Q: The target is UPF0248 protein A7316_03630, from unclassified Candidatus Altiarchaeales.

Target sequence: MGKIDFEKEVMEKDALNRIMWDPKLNPDDFEICYADRSELKRVNFSDIRVDGDFMVMGDKIIPVHRIRKIIRKGRVVWDKRRV

Starting nanobody, numbered sequentially along the chain: QVQLVESGGGSVQAGGSLRLSCAASGNIFSIDVMGWFRQAPGKEREGVAALIAISGNAYYADSVKGRFTVSLDNAKNTVYLQMNSLKPEDTALYYCAAQKKGTGPISNRPEYWDYWGQGTQVTVSA

Predicted complex (target, then binder):
Amino acid sequence: MGKIDFEKEVMEKDALNRIMWDPKLNPDDFEICYADRSELKRVNFSDIRVDGDFMVMGDKIIPVHRIRKIIRKGRVVWDKRRV
Amino acid sequence: QVQLVESGGGSVQAGGSLRLSCAASGNIFSIDVMGWFRQAPGKEREGVAALIAISGNAYYADSVKGRFTVSLDNAKNTVYLQMNSLKPEDTALYYCAAQKKGTGPISNRPEYWDYWGQGTQVTVSA
């Protein structure tokens, strides 16, 4: 299988927009790792709503700039430190 | 429970513009996202644009960014797709779609969208 790398997506929003709209991608394959104080937490992309500069997850609202990594099928495809 | 009716399709030369409309009726307070999809002959339905009704935030497929604009007229319960700088590859049947209120993703995948219109044809000639 070919690998999917988000090399052209510099900002968090660009990466999230690609997950939303790229017809070759299934949003069910993605997890979002984000910073929460002293921890990295993971959430399935299918459990969030992107709304402007925020991810809405039930009663939690997290700024998208806290995203550190995006994972597809267990492999990191976007990393804040590499862009 | 929610009905979506598209209009405004037609034929236009490359470089031209069209505005599509989607009137929503029924239990419209149950929906929070409106969007547009398109399907060209022999291809899968693909997402074009979406708009979150309350926040007004809009999202676009890369293929249409800068050319298409989605907007909402709350008084008429109508979402629009303004299509500028049209290209022959924009030729497709365009569908309006809506998501029920919830925290699920905005997505190109049709299974995340609860209501669909019947479509309106857009044909762009070279």
């Amino acid at each position: 299988m070919g690998k999917i790398d988000f090399e052209k997506e510099v900002m968090e929003k660009d990466a999230l927009n690609r997950i939303m709209w790229d017809p070759k991608l299934n949003p069910d394959d993605f997890e979002i790792c984000y910073a929460d104080r002293s921890e990295l937490k993971r959430v399935n992309f299918s459990d969030i709503r992107v709304d402007g500069d925020f991810m809405v997850m039930g009663d939690k609202i997290i700024p998208v700039h806290r995203i550190r990594k995006i994972i597809r099928k267990g492999r990191v495809v976007w990393d804040k430190r590499r862009v | 429970q929610v009905q979506l009716v598209e209009s405004g399709g037609g034929s236009v030369q490359a470089g031209g513009s069209l505005r599509l409309s989607c009137a929503a009726s029924g239990n419209i307070f149950s929906i929070d996202v409106m969007g547009w999809f398109r399907q060209a002959p022999g291809k899968e339905r693909e997402g074009v644009a979406a708009l979150i009704a309350i926040s007004g935030n809009a999202y676009y497929a890369d293929s249409v960014k800068g050319r298409f604009t989605v907007s909402l007229d709350n008084a008429k319960n109508t979402v629009y797709l303004q299509m500028n700088s049209l290209k022959p590859e924009d030729t497709a049947l365009y569908y309006c779609a809506a998501q029920k209120k919830g925290t699920g993703p905005i997505s190109n995948r049709p299974e995340y969208w609860d209501y669909w219109g019947q479509g309106t044809q857009v044909t762009v000639s070279a």

All structures and outcomes here are computed predictions, untested by experiment.

What does the first trial, Y59W/T103I/I106L/S107T, do?

A: The modelled interface deteriorates. In CDR2, tryptophan still lies against target M20, W21 and V50 but lacks the tyrosine's hydrogen bonds to the V50 and G52 backbone. In CDR3, L106 keeps target M20 but loses W21 and R49, I103 only grazes the target, and T107 gains a hydrogen bond to the M20 backbone. The losses may outweigh that gain, and the starting design remains the incumbent.

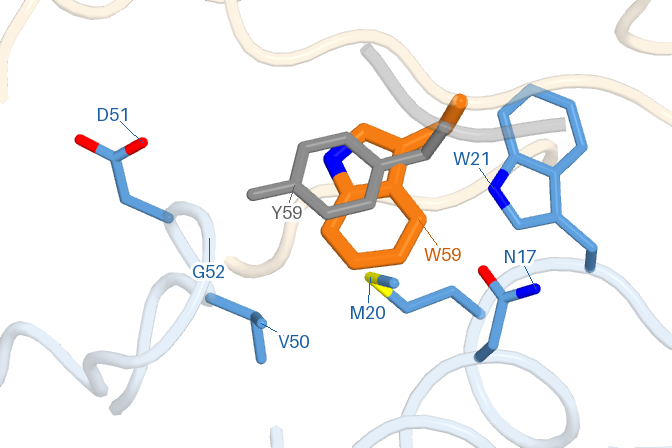
Y59W near target M20, W21, V50 and G52, with the old side chain gray, the new one orange and target residues blue. These views use one predicted model apiece and draw its polar contacts as dashes; the text goes by what most predictions agree on, which may be fewer bonds.

Q: What about I106Q alone?

A: It is predicted to bind more tightly and becomes the incumbent. Isoleucine rests on target M20, W21 and R49. Glutamine keeps the M20 contact and hydrogen-bonds to the target's V50 backbone, while its own backbone bonds to W21. These polar links plausibly repay the lost packing.

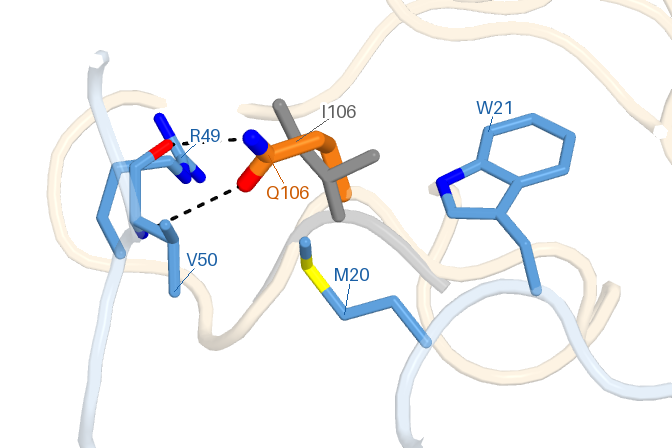
I106Q among target M20, W21, R49 and V50.

Q: How does F29S/G56R/P105S/Q106P fare?

A: It is a much poorer predicted binder. Binder positions 29 and 56 make no lasting contact before or after. S105 gains hydrogen bonds to the backbone of target I48 and V50, but P106 loses the glutamine's bonds and hardly reaches the surface. Moving the proline along may reshape CDR3 unfavorably.

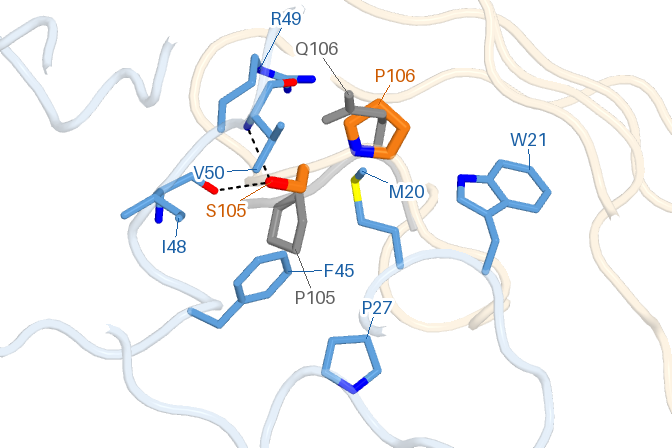
P105S/Q106P near target M20, W21, F45, I48 and V50.

Q: And N108V, in CDR3?

A: This one is predicted to bind more weakly. Valine keeps the backbone-to-backbone hydrogen bond with target M20 and touches W21 and P23, but cannot make asparagine's bond to the W21 backbone. Binder P105, Q106 and S107 also lose contacts, suggesting that the loop sits less well in this setting.

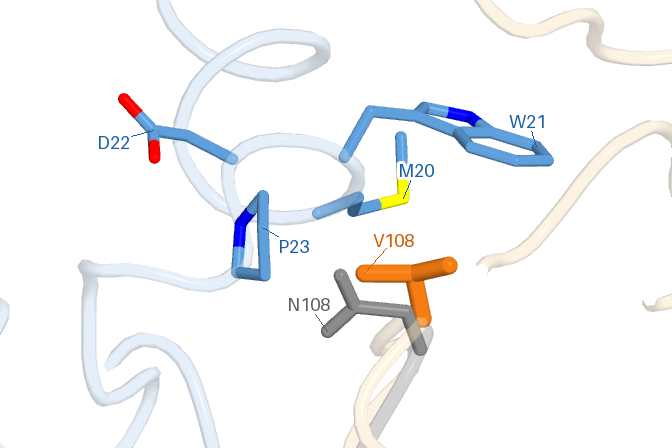
N108V beside target M20, W21 and P23.

Q: What happens with Y59T/Q99L/N108V?

A: The modelled interface improves, and all three enter the incumbent. T59 gives up the tyrosine's wider reach but hydrogen-bonds to target W21. L99 loses glutamine's bond to target R49, while V108 lies against M20 and W21. Since N108V alone is unfavorable, its effect may depend on its companions, or they may outweigh it.

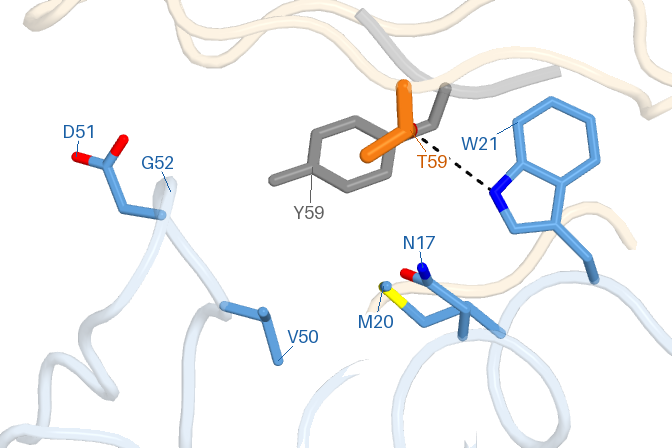
Y59T near target N17, M20, W21 and G52.

Q: Next is N57K/K100S/Q106E/R109P.

A: Predicted binding is far worse, and the binder cannot be placed reliably. In the incumbent, N57 hydrogen-bonds to target D51, Q106 to the V50 backbone, and R109 to the P23 and L25 backbone, while K100 only brushes R49. Glutamate and proline cannot donate those backbone-directed bonds, which may contribute.

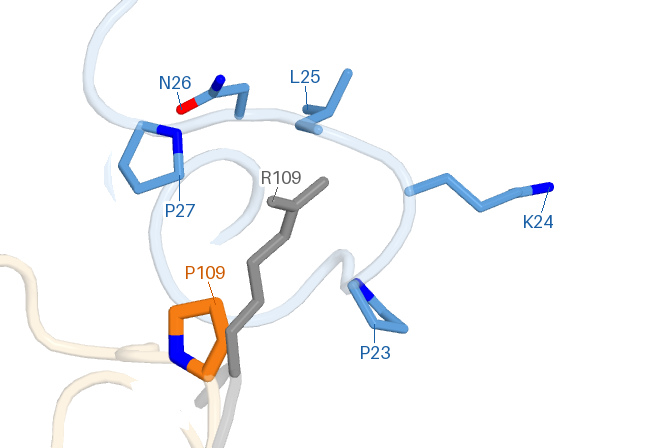
R109P laid onto the incumbent's pose, near target P23, L25 and N26.

Q: What does V33I/I52G/S55G do?

A: The result is a poorer predicted binder. In CDR1, I33 grazes target R49 just as valine does. In CDR2, the glycines remove isoleucine's packing and serine's side-chain hydrogen bond at target D51. The backbones of binder I54 and G55 bond to D51 instead, but the extra glycines may leave the loop too flexible.

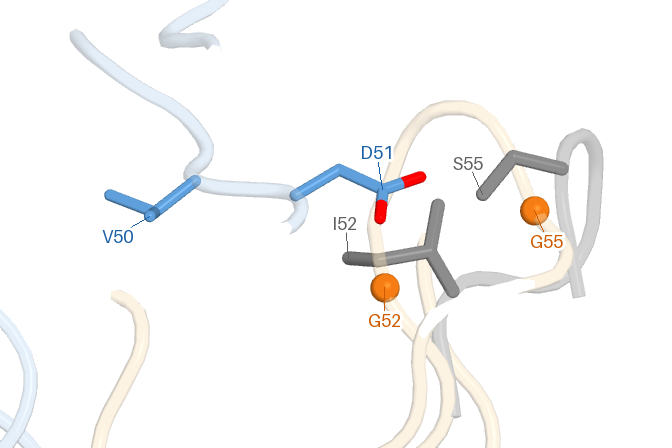
I52G/S55G beside target V50 and D51.

Q: And T59Y/V108N/D114Q?

A: The modelled interface deteriorates. Y59 bonds to the backbone of target V50 and G52, and N108 to that of W21, while binder position 114 stays out of steady contact. However, threonine's bond to W21 disappears, as does packing by binder D32 and Q106 on target R49. Restoring earlier hydrogen bonds does not ensure a better prediction.

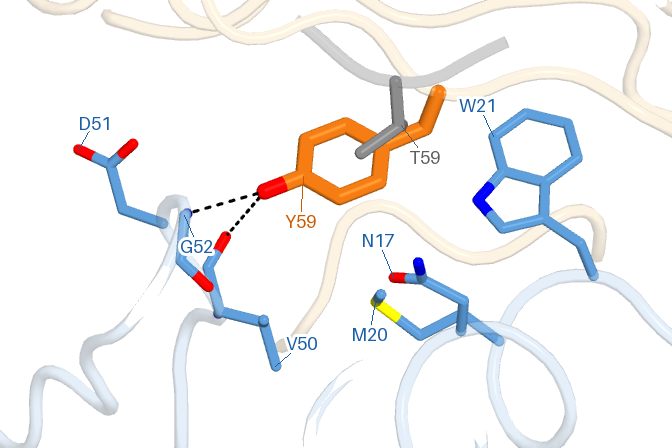
T59Y near target M20, W21, V50 and G52.

Q: How about V33T/I52V/Q106I/R109H?

A: The design is predicted to bind better and takes over as incumbent. T33 adds a hydroxyl that hydrogen-bonds to target R49, and V52 preserves the contact with D51. I106 trades the bond to target V50 for packing across M20, W21 and R49. H109 keeps the bond to the target's L25 backbone and sets its ring against P23 and P27. No substitution can be credited alone.

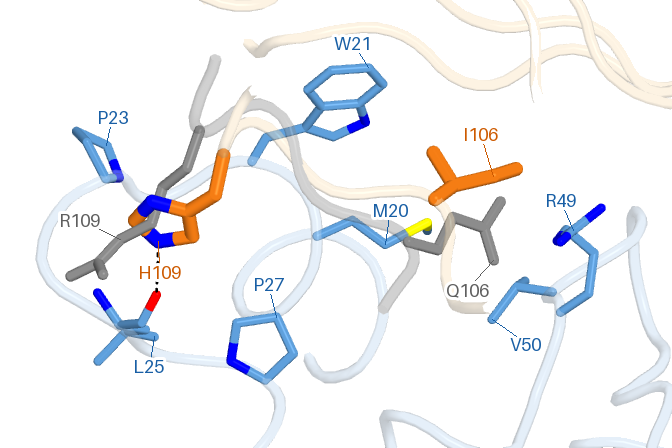
Q106I/R109H near target M20, W21, P23, L25, P27 and R49.

Q: What does F29R do in CDR1?

A: Predicted binding is essentially unchanged. Neither side chain touches the target consistently, which probably explains why a charge can replace a ring here. The incumbent keeps F29.

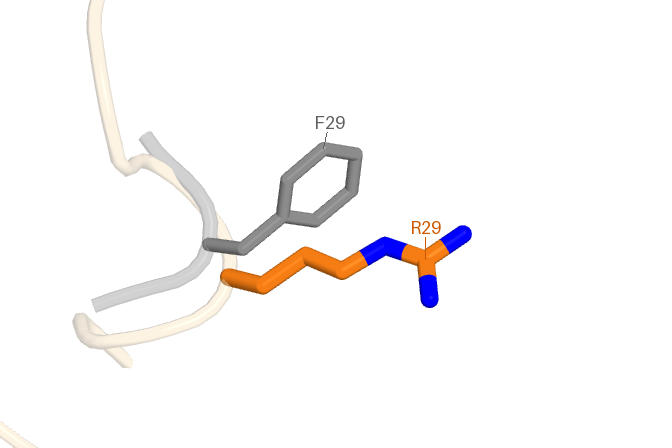
F29R, with no target residue close enough to be drawn.

Q: And A50Y/S55D/N57F/P105G?

A: It is a far poorer predicted binder, with no dependable placement on the target. The incumbent's S55 and N57 both hydrogen-bond to target D51, which aspartate could repel and phenylalanine cannot bond to. Tyrosine may crowd target W21 where alanine fits, and glycine removes the proline ring that meets P27, F45 and S46. Any of these could matter.

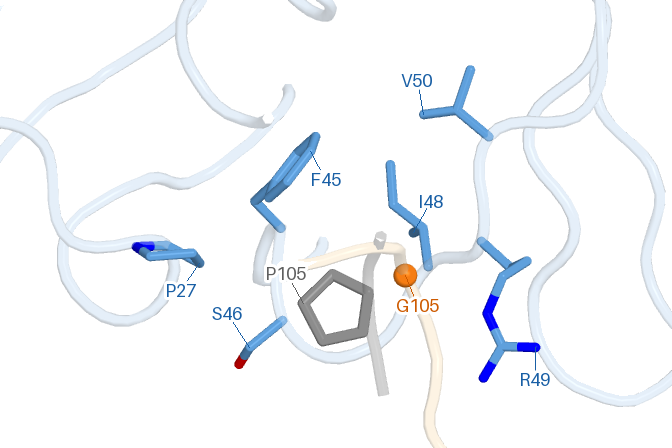
P105G laid onto the incumbent's pose, near target P27, F45 and S46.

Q: What comes of G104P?

A: The modelled interface deteriorates sharply. Binder position 104 keeps its backbone hydrogen bond to target R49, but K100 loses its own, and P105 leaves target P27. Proline allows far fewer backbone shapes than glycine, so it may distort this CDR3 turn.

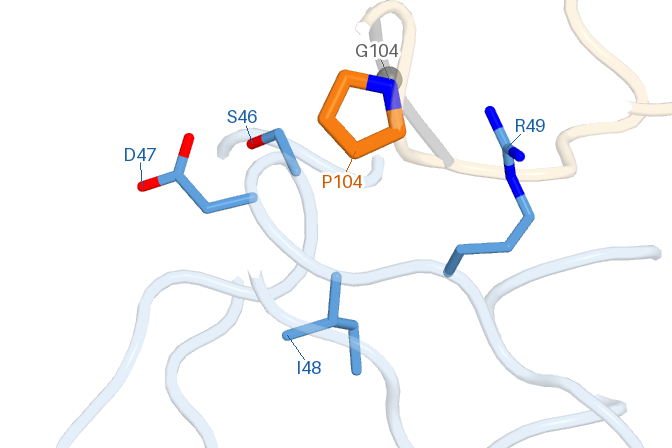
G104P near target S46, D47, I48 and R49.

Q: How does D32W/A50M/P105W compare?

A: It is predicted to bind much more weakly. W32 forfeits the salt bridge to target R49, and binder L99 and G104 lose that arginine too. M50 still touches target W21, while W105 leaves P27, F45 and S46 for M20, W21 and V50. The bulky replacements seem to shift the binder away from its hold on R49.

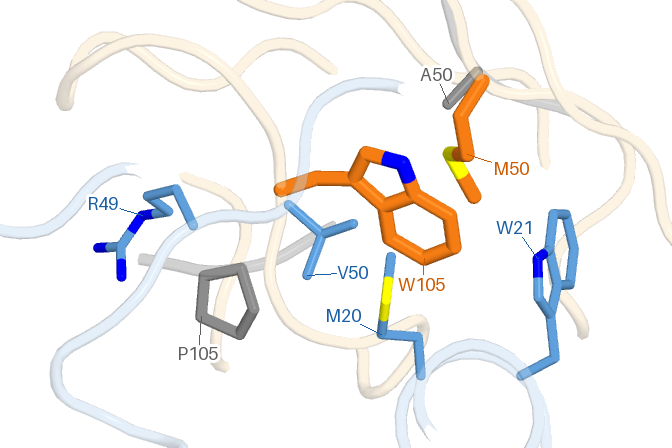
P105W/A50M near target M20, W21 and V50, with the old binder laid onto the new pose.

Q: What about D32E/T33I/T59Y?

A: Predicted binding is worse. E32 preserves the salt bridge with target R49, but I33 can only lean on the arginine where threonine hydrogen-bonds to it. Y59 exchanges threonine's bonds to target N17 and W21 for bonds to the V50 and G52 backbone. The lost hydroxyl at binder position 33 is one possible cause.

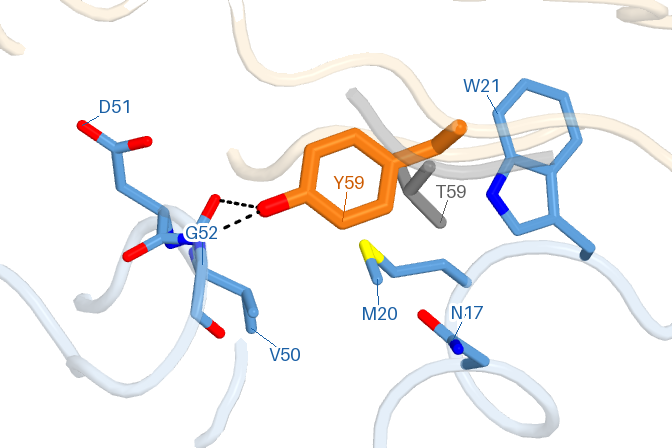
T59Y near target N17, W21, V50 and G52.

Q: And H109M?

A: The variant is predicted to bind more weakly. Methionine touches target N26 and P27 but loses P23 and the hydrogen bond to the L25 backbone, and binder Y112 loses its bond to target N26. This loop seems to suit a donor, which both histidine and arginine provide.

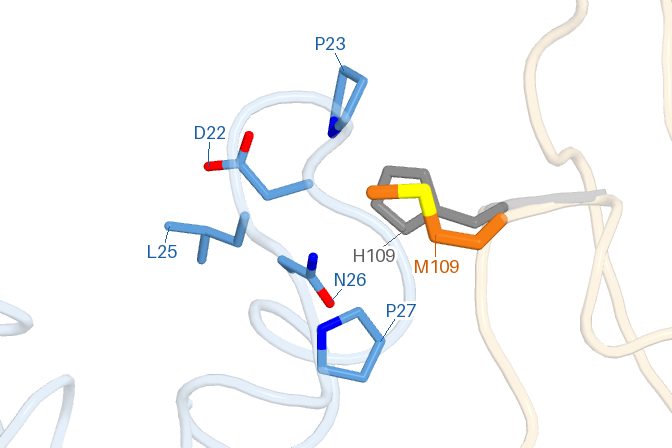
H109M near target P23, L25, N26 and P27.

Q: What does I106Y do?

A: It makes a much poorer predicted binder. Tyrosine keeps only target M20, losing W21 and R49. Binder T33 also loses its bond to R49, and A50 its contact with W21. The ring is probably too bulky for a space that accepts isoleucine or glutamine.

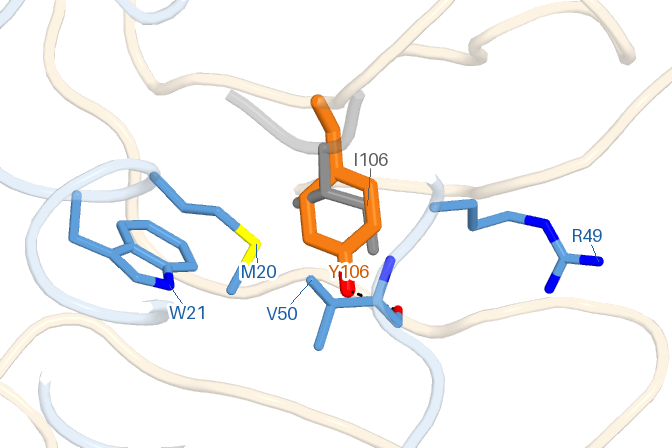
I106Y among target M20, W21, R49 and V50.

Q: And T59A?

A: The modelled interface holds about level. Alanine still touches target W21, though the hydrogen bonds to N17 and W21 and the contact with M20 are gone. Those interactions therefore appear dispensable. The incumbent retains T59.

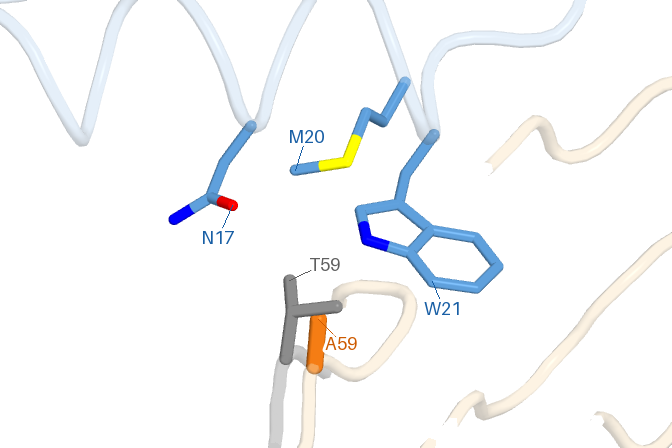
T59A beside target N17, M20 and W21.

Q: How does L99I/G102D/Y112L fare?

A: It is predicted to bind far worse, and its position on the target is uncertain. In the incumbent's CDR3, L99 lies against target R49, G102 skims it, and Y112 covers P27 while hydrogen-bonding to N26 and D28. Leucine cannot make those bonds, though the other substitutions could also disturb the loop.

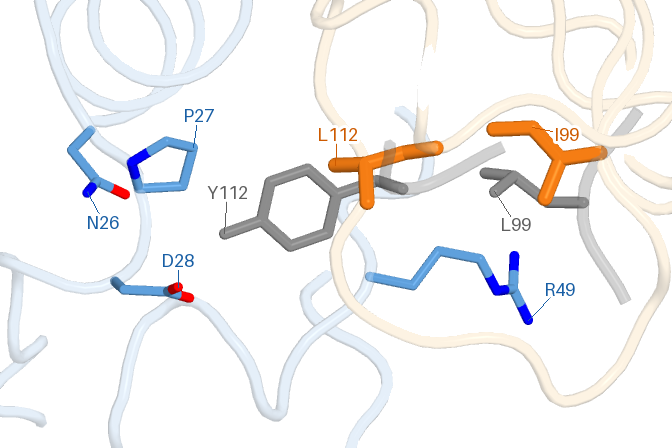
Y112L/L99I near target N26, P27, D28 and R49.

Q: What about S107F?

A: Predicted binding is much weaker, with no trustworthy bound arrangement. Serine only brushes target M20, W21 and P27, so its contacts do not explain the drop. A large ring may simply lack room there.

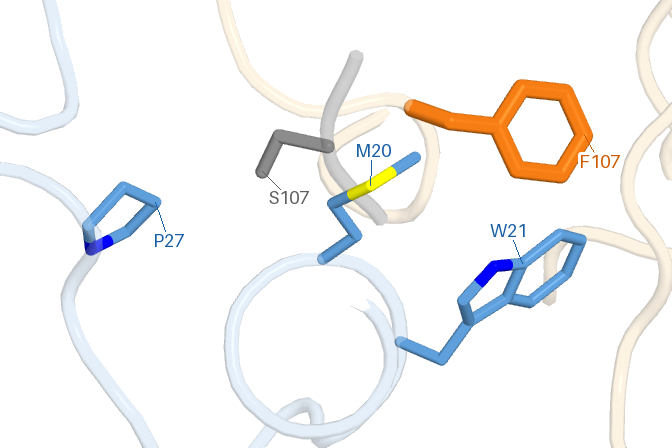
S107F laid onto the incumbent's pose, near target M20, W21 and P27.

Q: Which design is best overall?

A: The incumbent from the V33T/I52V/Q106I/R109H trial. It differs from the start by V33T/I52V/Y59T/Q99L/N108V/R109H, with position 106 back at isoleucine. It is predicted to bind far better than the starting nanobody, and its interface is modelled with confidence.

Its sequence: QVQLVESGGGSVQAGGSLRLSCAASGNIFSIDTMGWFRQAPGKEREGVAALVAISGNATYADSVKGRFTVSLDNAKNTVYLQMNSLKPEDTALYYCAALKKGTGPISVHPEYWDYWGQGTQVTVSA

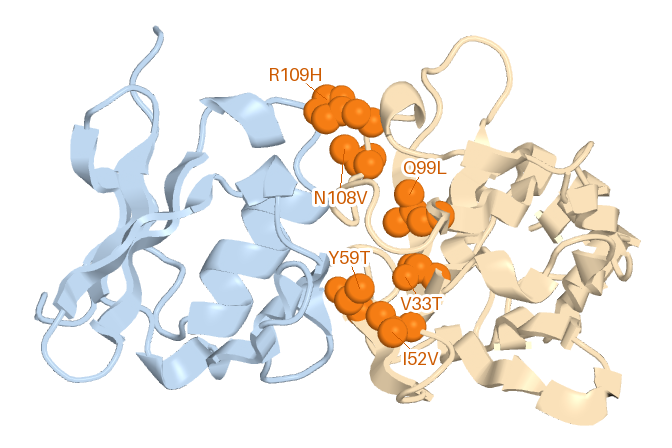
The final complex, with the target pale blue, the binder pale orange and side chains that differ from the start as orange spheres.

Q: What does this target want from a binder?

A: The predictions favor surrounding target R49 with an acid at binder position 32, a hydroxyl at 33, leucine at 99 and backbone hydrogen bonds from 100 and 104. Target D51 is served by the small donors S55 and N57, with V52 alongside, although these are tested only in combinations.

At the helical M20 and W21, the predictions favor modest side chains: alanine at binder position 50, threonine or alanine at 59, and isoleucine or glutamine at 106. Binder V108 adds a backbone bond to M20, but valine is favored only in company. Around target P27, they favor rings at binder positions 105, 109 and 112, with hydrogen bonds from 109 to the target's L25 backbone and from 112 to N26 and D28.

The clearest things to avoid, each shown by a single substitution, are proline at binder position 104, tyrosine at 106, phenylalanine at 107 and, less severely, methionine at 109.